Fitting a minibinder to a histidine phosphotransferase

How can a small protein cover a surface where leucines and aromatic rings lie beside charged side chains? Burying hydrocarbon is generally favorable, but a polar group stripped of water needs a new partner. The mostly helical site on our target, a histidine phosphotransferase from Alphaproteobacteria, poses this problem to a 93-residue binder.

Target sequence: MQPPSLRLKVGGRFGAIDPSAIAKAEAALKSLSGNFAQWLSEEVVKLDASRARVRDEGVSAETMETLYLRAHDLKGLGTTYEFPLITRIGASLCRLIDDKDKRLTVSLALVDAHIDAIKAAVRDDIKTDDHPVGRILIEELERKVAAAA

Starting binder: MRREDLKFKSERAERIFNLLVEVVERGLNPDEPEVVDESDFSPSDLERLYDYVLRDAYAIAEKFAEAEVDLDAAVVVFARKMSPLIRHFRRRR

Structure prediction before any mutation:
Amino acid sequence: MQPPSLRLKVGGRFGAIDPSAIAKAEAALKSLSGNFAQWLSEEVVKLDASRARVRDEGVSAETMETLYLRAHDLKGLGTTYEFPLITRIGASLCRLIDDKDKRLTVSLALVDAHIDAIKAAVRDDIKTDDHPVGRILIEELERKVAAAA
Amino acid sequence: MRREDLKFKSERAERIFNLLVEVVERGLNPDEPEVVDESDFSPSDLERLYDYVLRDAYAIAEKFAEAEVDLDAAVVVFARKMSPLIRHFRRRR
């Protein structure tokens, strides 16, 4: 299966690269997995802080936008940092709160459930929805978000 | 992270980083777009994620230099890893 990213056209040098050189680069990249996990954990802290701000300052356009941006960042970073489950949970949370009007009356309990699932996934190193715990969590959240639509 | 504030352990790390940044920035040129799930990210969302991608490029370049990774292999492997994000930067921000 050819990844679409190998269609990068400028430089045009992909077809002649020694497989052992590729494997070496992949191994070097894999050695950064601990850094990625740590950086993802730092973003989860920021998400949790944005929830605390909603609680402390109240639901508003500003506090809910901040929360949305943090969810969006985790959606964007999860897969890249080797937690595709975080991308999926983040996407579900984004769907719940992306509408600027609906976010003002959303179930905060459902928002909390998403954030708690994200925190648990990072804490317990649950990276994919192949993990039984991760799958149960995300499927239930997605069902509830769909019902709230 | 400001690009001009970056300090590299070696010239090779800096050379690799500049190549990786070029990969990211050419993903911001839509001349040859790949198939893209356009519903996932707005232009402002992509601008927000760009700084994260540059931080990643810096860390990856330092590791690639330390491991003496081939420059062409560095580009390919980085592009593969970052593809879910950088293909969306084909639009100019």

All structures and binding changes here are computed predictions, not measurements. Each mutant is built on and compared with the running best, and its substitutions carry forward only if it ranks better. Residues belong to the binder unless marked as the target's.

Problem. What does p.Leu49Gln, a polar amide in place of hydrocarbon in helix 2, do to the starting design?

Solution. The ranking hardly moves. Leu49 rests on target Gly76, whereas glutamine finds no lasting partner. The binder shifts and gains backbone hydrogen bonding with target Thr80, which may offset the loss.

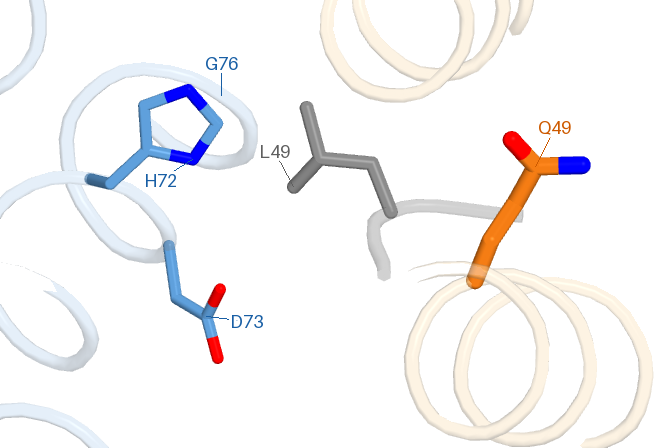
Substitution p.Leu49Gln, with the old side chain gray, the new one orange, and target His72, Asp73 and Gly76 blue. These views use one predicted model apiece and draw its polar contacts as dashes; the text goes by what most predictions agree on, which may be fewer bonds.

Problem. Does lengthening an acid in helix 3, through p.Asp72Glu, matter?

Solution. The mutant ranks about the same. Glutamate keeps aspartate's contact with target Ile17 and also reaches target Val10, but Arg26 leaves that valine, suggesting an even trade.

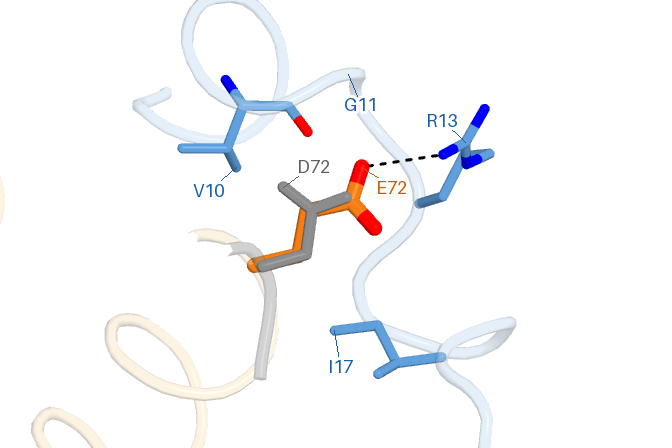
Substitution p.Asp72Glu with target Val10, Arg13 and Ile17.

Problem. What follows from p.Phe41Leu+p.Phe64Val+p.Ala67Gly+p.Lys81Phe, which trims side chains in a loop and helix 2 and adds a ring to helix 3?

Solution. It ranks far worse. Originally Phe41 covers target His72 and Gly76, Phe64 and Ala67 meet the target helix around Ala25, and Lys81 lies against target Leu29 and Phe36. The mutant cannot be placed reliably, so contacts cannot identify the cause.

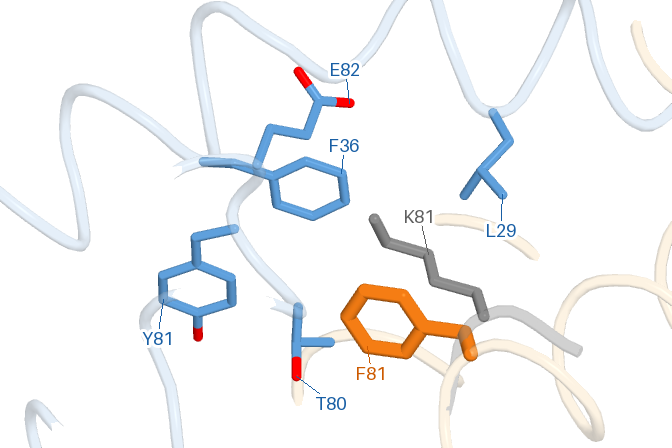
Substitution p.Lys81Phe, overlaid on the earlier pose, with target Leu29, Phe36 and Thr80.

Problem. How does helix 2 respond to p.Asp45Tyr+p.Arg48Lys+p.Asp56Arg+p.Phe64Tyr?

Solution. The mutant is predicted to bind far more weakly. Lys48 lacks arginine's salt bridge to target Asp73 yet stays near the positive target Arg70. Arg56 loses aspartate's hydrogen bond to target Tyr81, and Tyr45 leaves target His72, while Tyr64 preserves the old ring's contacts. The shifted pose also parts Tyr52 from target Glu43. Disrupted polar pairing is a plausible cause, though no substitution is isolated.

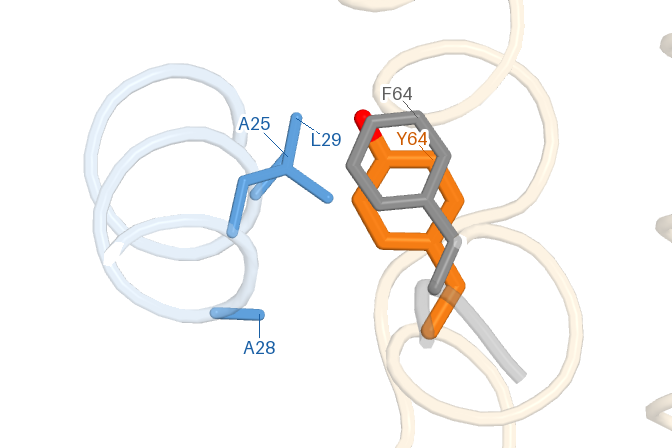
Substitution p.Phe64Tyr with target Ala25, Ala28 and Leu29.

Problem. What happens when p.Arg26Ser shortens and neutralizes a side chain in helix 1?

Solution. Predicted binding is essentially unchanged. Arginine leans on target Val10 and serine only grazes target Leu6, so the original contact seems dispensable.

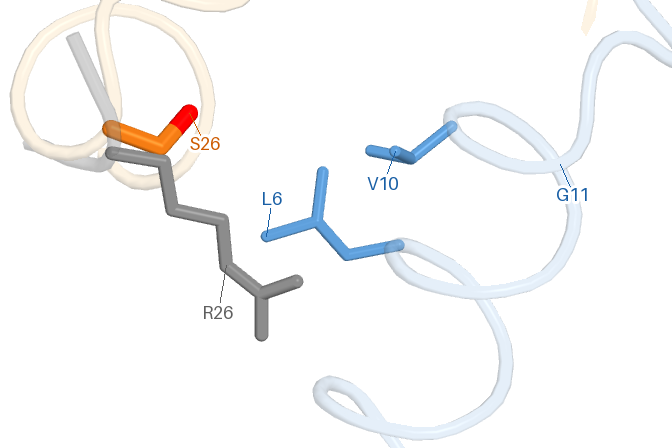
Substitution p.Arg26Ser with target Leu6, Val10 and Gly11.

Problem. How does a large indole in helix 3, from p.Val76Trp, fare?

Solution. It ranks roughly level with valine. Both touch target Phe14, Ile17 and Ile22, so this hydrophobic patch appears to accept extra bulk without rewarding it.

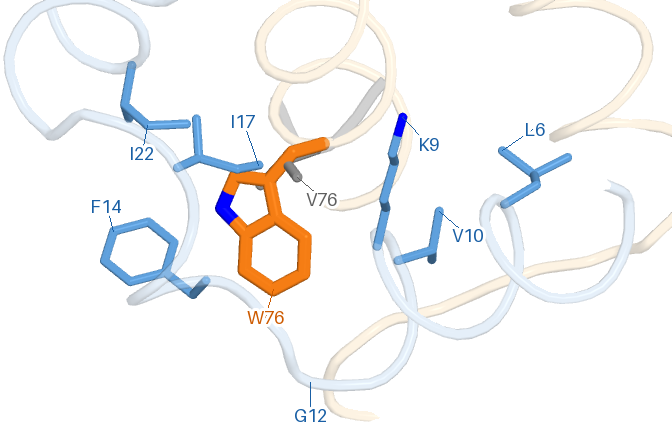
Substitution p.Val76Trp with target Phe14, Ile17 and Ile22.

Problem. What comes of removing a negative charge from helix 2 with p.Asp45Gln?

Solution. The ranking holds steady. Glutamine lies against target His72 as aspartate does, suggesting that this contact needs no charge.

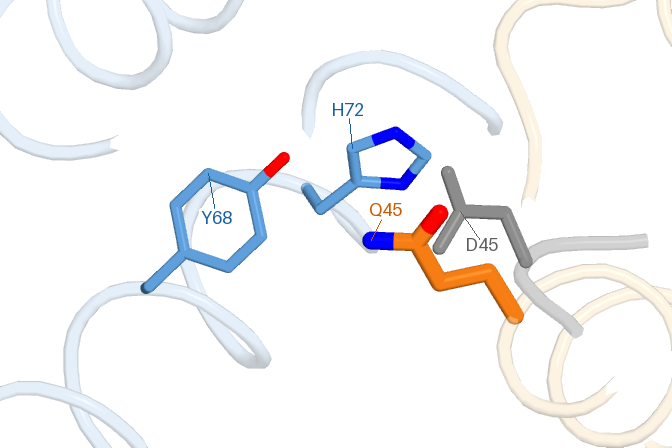
Substitution p.Asp45Gln with target Tyr68 and His72.

Problem. Where does p.Arg26Lys+p.Asp45Gln+p.Leu49Ile+p.Ile60Val, spread over helices 1 and 2, rank?

Solution. About level with the running best. Positions 26, 45 and 49 release target Val10, His72 and Gly76 respectively, while Val60 retains target Leu29 and Leu32. As the binder shifts, His88 hydrogen-bonds to the backbone of target Gly76 and Phe89 meets target Asp73, perhaps compensating.

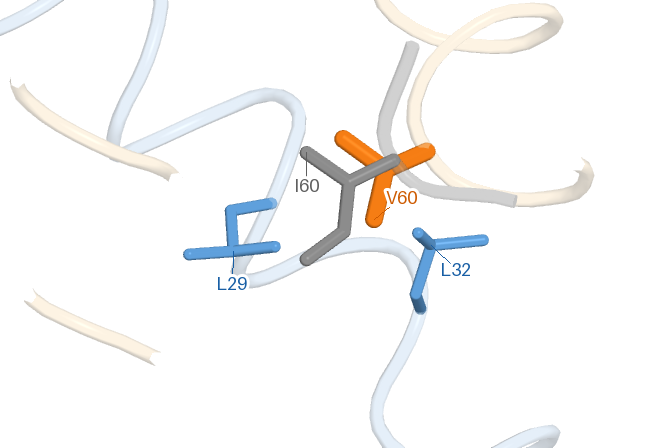
Substitution p.Ile60Val with target Leu29 and Leu32.

Problem. What about p.Leu49Phe+p.Tyr52Asp+p.Lys63Arg+p.Asp70Ile, in helix 2 and the following loop?

Solution. Predicted binding is far weaker, and no trustworthy arrangement emerges. Tyr52 ordinarily hydrogen-bonds to target Glu43 and Asp73 and touches target Leu77. An aspartate between those acids could be repelled, but the accompanying substitutions may also contribute.

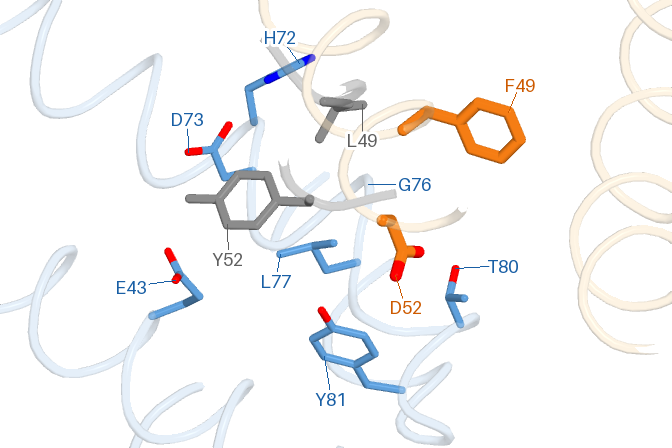
Substitutions p.Leu49Phe+p.Tyr52Asp, overlaid on the earlier pose, with target Glu43, Asp73, Gly76 and Leu77.

Problem. Does enlarging a nonpolar side chain in helix 2, with p.Ala59Leu, alter the ranking?

Solution. Not appreciably. Alanine touches target Trp39, and leucine adds target Leu32 and Asn35, while contacts with target Val10 and Thr80 lapse elsewhere. A wider reach need not improve the prediction.

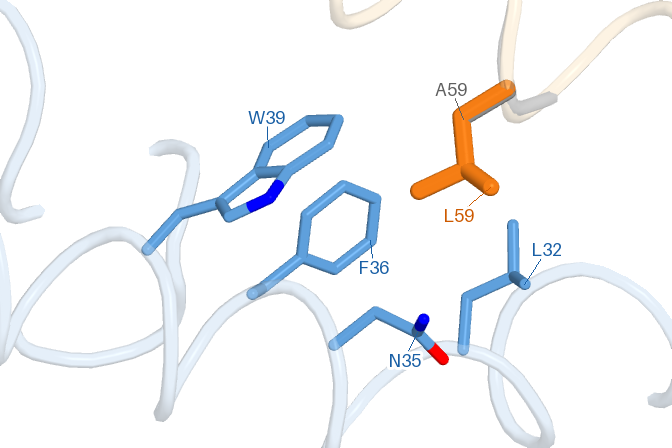
Substitution p.Ala59Leu with target Leu32, Asn35 and Trp39.

Problem. How does p.Arg26Lys+p.Tyr52His+p.Ala67Glu+p.Asp72Ser, involving helices 1, 2 and 3, compare?

Solution. It ranks much the same, leaving the starting design as the running best. His52 gives up target Asp73 but keeps the hydrogen bond to target Glu43 and the contact with target Leu77, so another polar ring seems serviceable. In the shifted pose, Glu67 adds target Ala28, and Ser72 picks up target Val10 as position 26 leaves it.

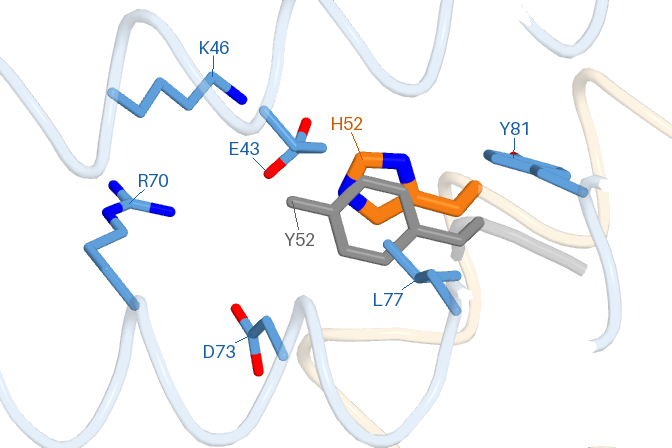
Substitution p.Tyr52His with target Glu43, Asp73 and Leu77.

Problem. What does p.Lys81Phe do alone, exchanging a charged chain in helix 3 for an aromatic ring?

Solution. It ranks better and becomes the running best. Phenylalanine forfeits lysine's hydrogen bond to the backbone of target Thr80, but keeps contact with target Leu29, Phe36 and Thr80 and adds target Tyr81. This largely nonpolar pocket probably prefers a ring to a charge. The pose also shifts, bringing His88 to target Gly76 and Phe89 to target Asp73. The earlier setback involving Phe81 therefore seems to depend on its companion substitutions.

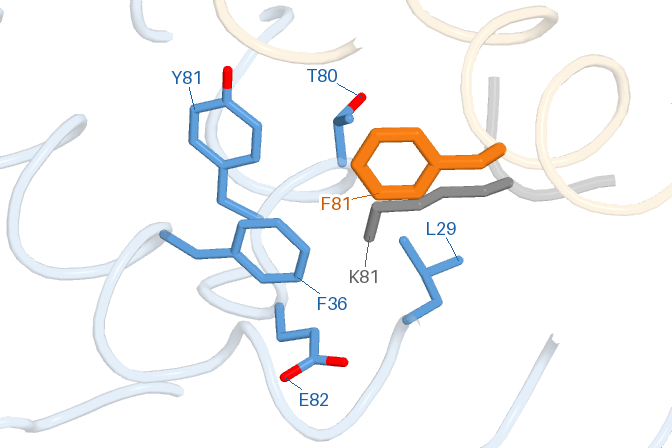
Substitution p.Lys81Phe with target Leu29, Phe36, Thr80 and Tyr81.

Problem. What results from p.Leu28Val+p.Tyr52His+p.Asp70Ser+p.Phe81Lys, changing two loop and two helical positions?

Solution. This mutant ranks worse. Lys81 recovers its hydrogen bond but loses the ring's packing against target Thr80 and Tyr81. His52 releases target Asp73, Val28 trades target Arg7 and Val10 for target Leu6, and position 70 remains peripheral. Removing Phe81 probably contributes, given its effect alone.

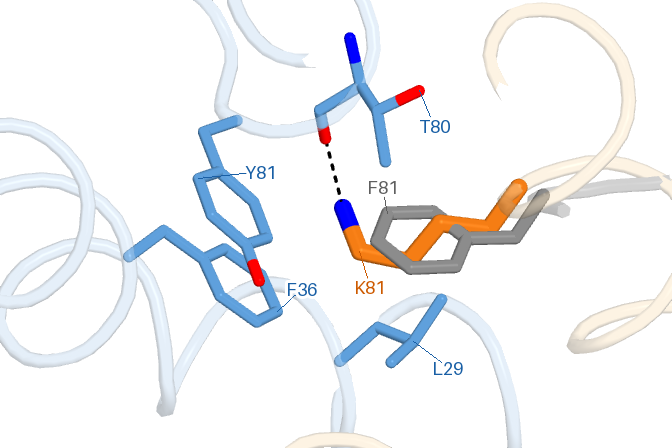
Substitution p.Phe81Lys with target Leu29, Phe36, Thr80 and Tyr81.

Problem. What if p.Ala67Glu places an acid at the end of helix 2?

Solution. Predicted binding scarcely changes. The hydrogen bond to target Lys24 survives, as it uses the binder's backbone. Glutamate adds contact with target Ala28, while Arg55 loses a salt bridge to target Glu42.

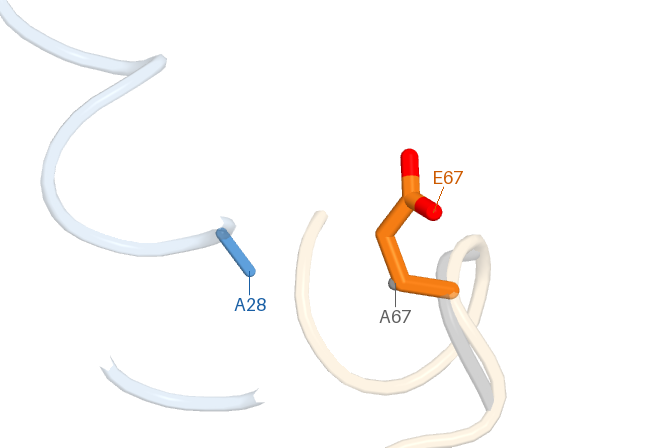
Substitution p.Ala67Glu with target Ala28.

Problem. How does p.Arg26Lys+p.Leu28Ile+p.Val35Glu+p.Phe81Lys fare, altering helix 1, the following loop and helix 3?

Solution. It is predicted to bind more weakly. Positions 28 and 35 both let go of target Arg7, and Lys26 approaches the like charge of target Lys9. Lys81 forms a salt bridge with target Glu82, apparently too little to make up for the missing ring and loop contacts.

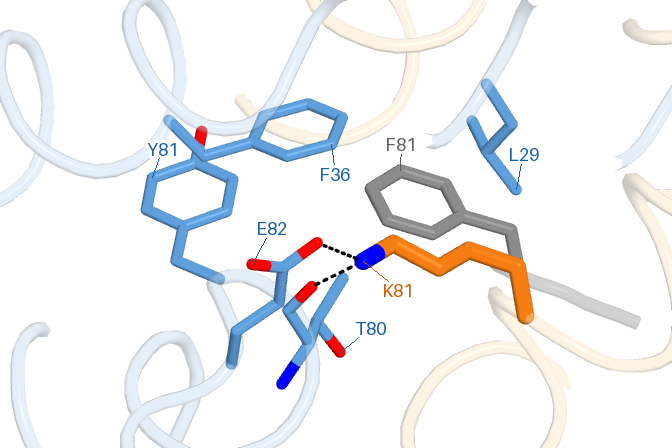
Substitution p.Phe81Lys with target Leu29, Phe36 and Glu82.

Problem. What is the effect of p.Leu28Asn+p.Pro30Trp+p.Asp56Leu+p.Ala59Leu, in that same loop and helix 2?

Solution. The mutant is predicted to bind more tightly and becomes the running best. Leu56 surrenders aspartate's hydrogen bond to target Tyr81, stays against target Trp39 and Tyr81, and adds target Phe36. Leu59 extends from target Trp39 to target Leu32, Asn35 and Phe36. Trp30 exchanges proline's contact with target Phe14 for target Ile17 and a hydrogen bond to the backbone of target Gly15, while Asn28 largely disengages. Covering the aromatic patch with leucines plausibly helps, but the pose shifts and Leu59 alone made little difference earlier, so credit belongs to the set.

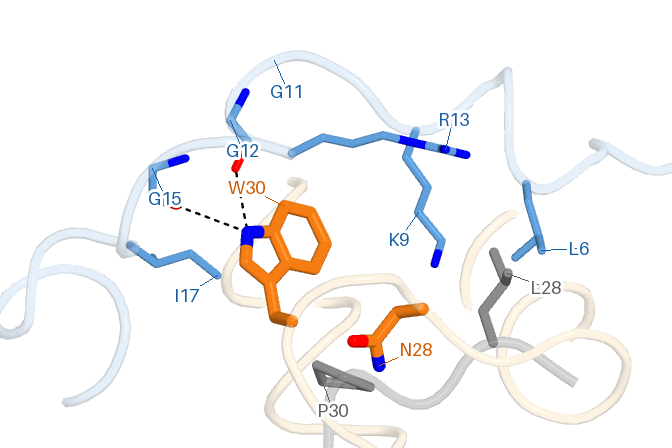
Substitutions p.Leu28Asn+p.Pro30Trp with target Lys9, Gly15 and Ile17.

Problem. What does a branched hydrocarbon in helix 1, from p.Arg26Val, do?

Solution. It ranks about the same and is not kept. Arginine now touches target Leu6, whereas valine meets target Arg7 and Lys9. Even a new salt bridge from Glu25 to target Arg7 brings no evident advantage.

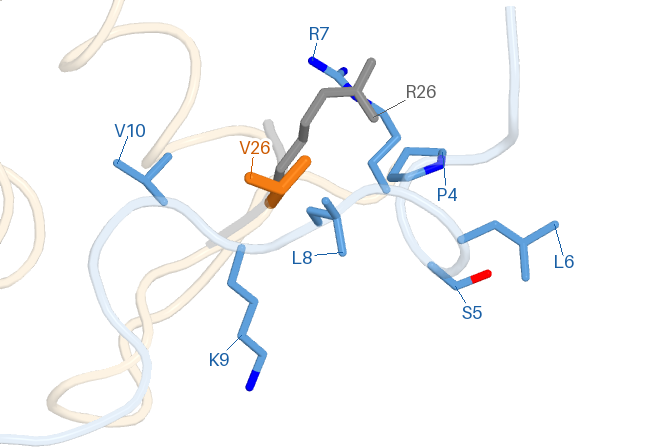
Substitution p.Arg26Val with target Leu6, Arg7 and Lys9.

The overall best carries p.Leu28Asn+p.Pro30Trp+p.Asp56Leu+p.Ala59Leu+p.Lys81Phe. It ranks far better than the start, and its interface is predicted with confidence.

Final binder: MRREDLKFKSERAERIFNLLVEVVERGNNWDEPEVVDESDFSPSDLERLYDYVLRLAYLIAEKFAEAEVDLDAAVVVFARFMSPLIRHFRRRR

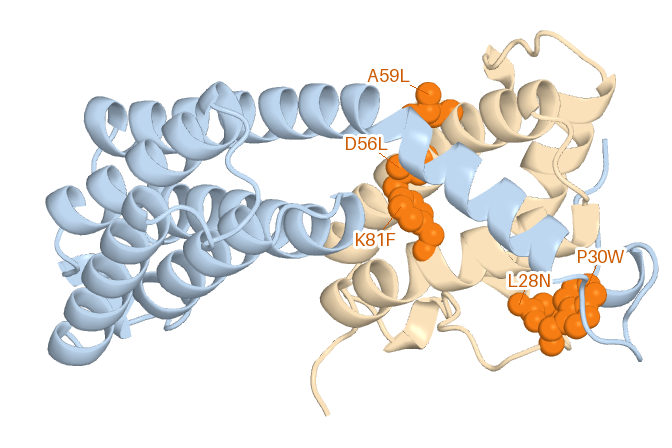
The final complex, with the target pale blue, the binder pale orange, and side chains that differ from the start as orange spheres.

What, then, does this target want? The predictions favor nonpolar coverage by helices 2 and 3. The clearest case is phenylalanine at 81, against target Leu29, Phe36 and Thr80. Leucines at 56 and 59, over target Phe36 and Trp39, are favored as a group with Trp30 and Asn28. Ile60, Phe64, Ala73, Val76 and Val77 continue the hydrophobic surface along the target helix from Ala21 to Leu29.

Beside that surface, the favored design gives the target's acids partners: Arg48 for target Asp73, Arg55 for target Glu42, and a hydrogen-bonding ring at 52 for target Glu43. His88 and Phe89 cover the region around target His72. Positions 26, 45, 49, 67, 72 and 76 tolerate the single substitutions tried without clear gain. The predictions argue against lysine at 81 and, less certainly because the evidence comes from combined substitutions, against an acid at 52, shrinking the rings at 41 and 64, or pairing lysine at 48 with arginine at 56.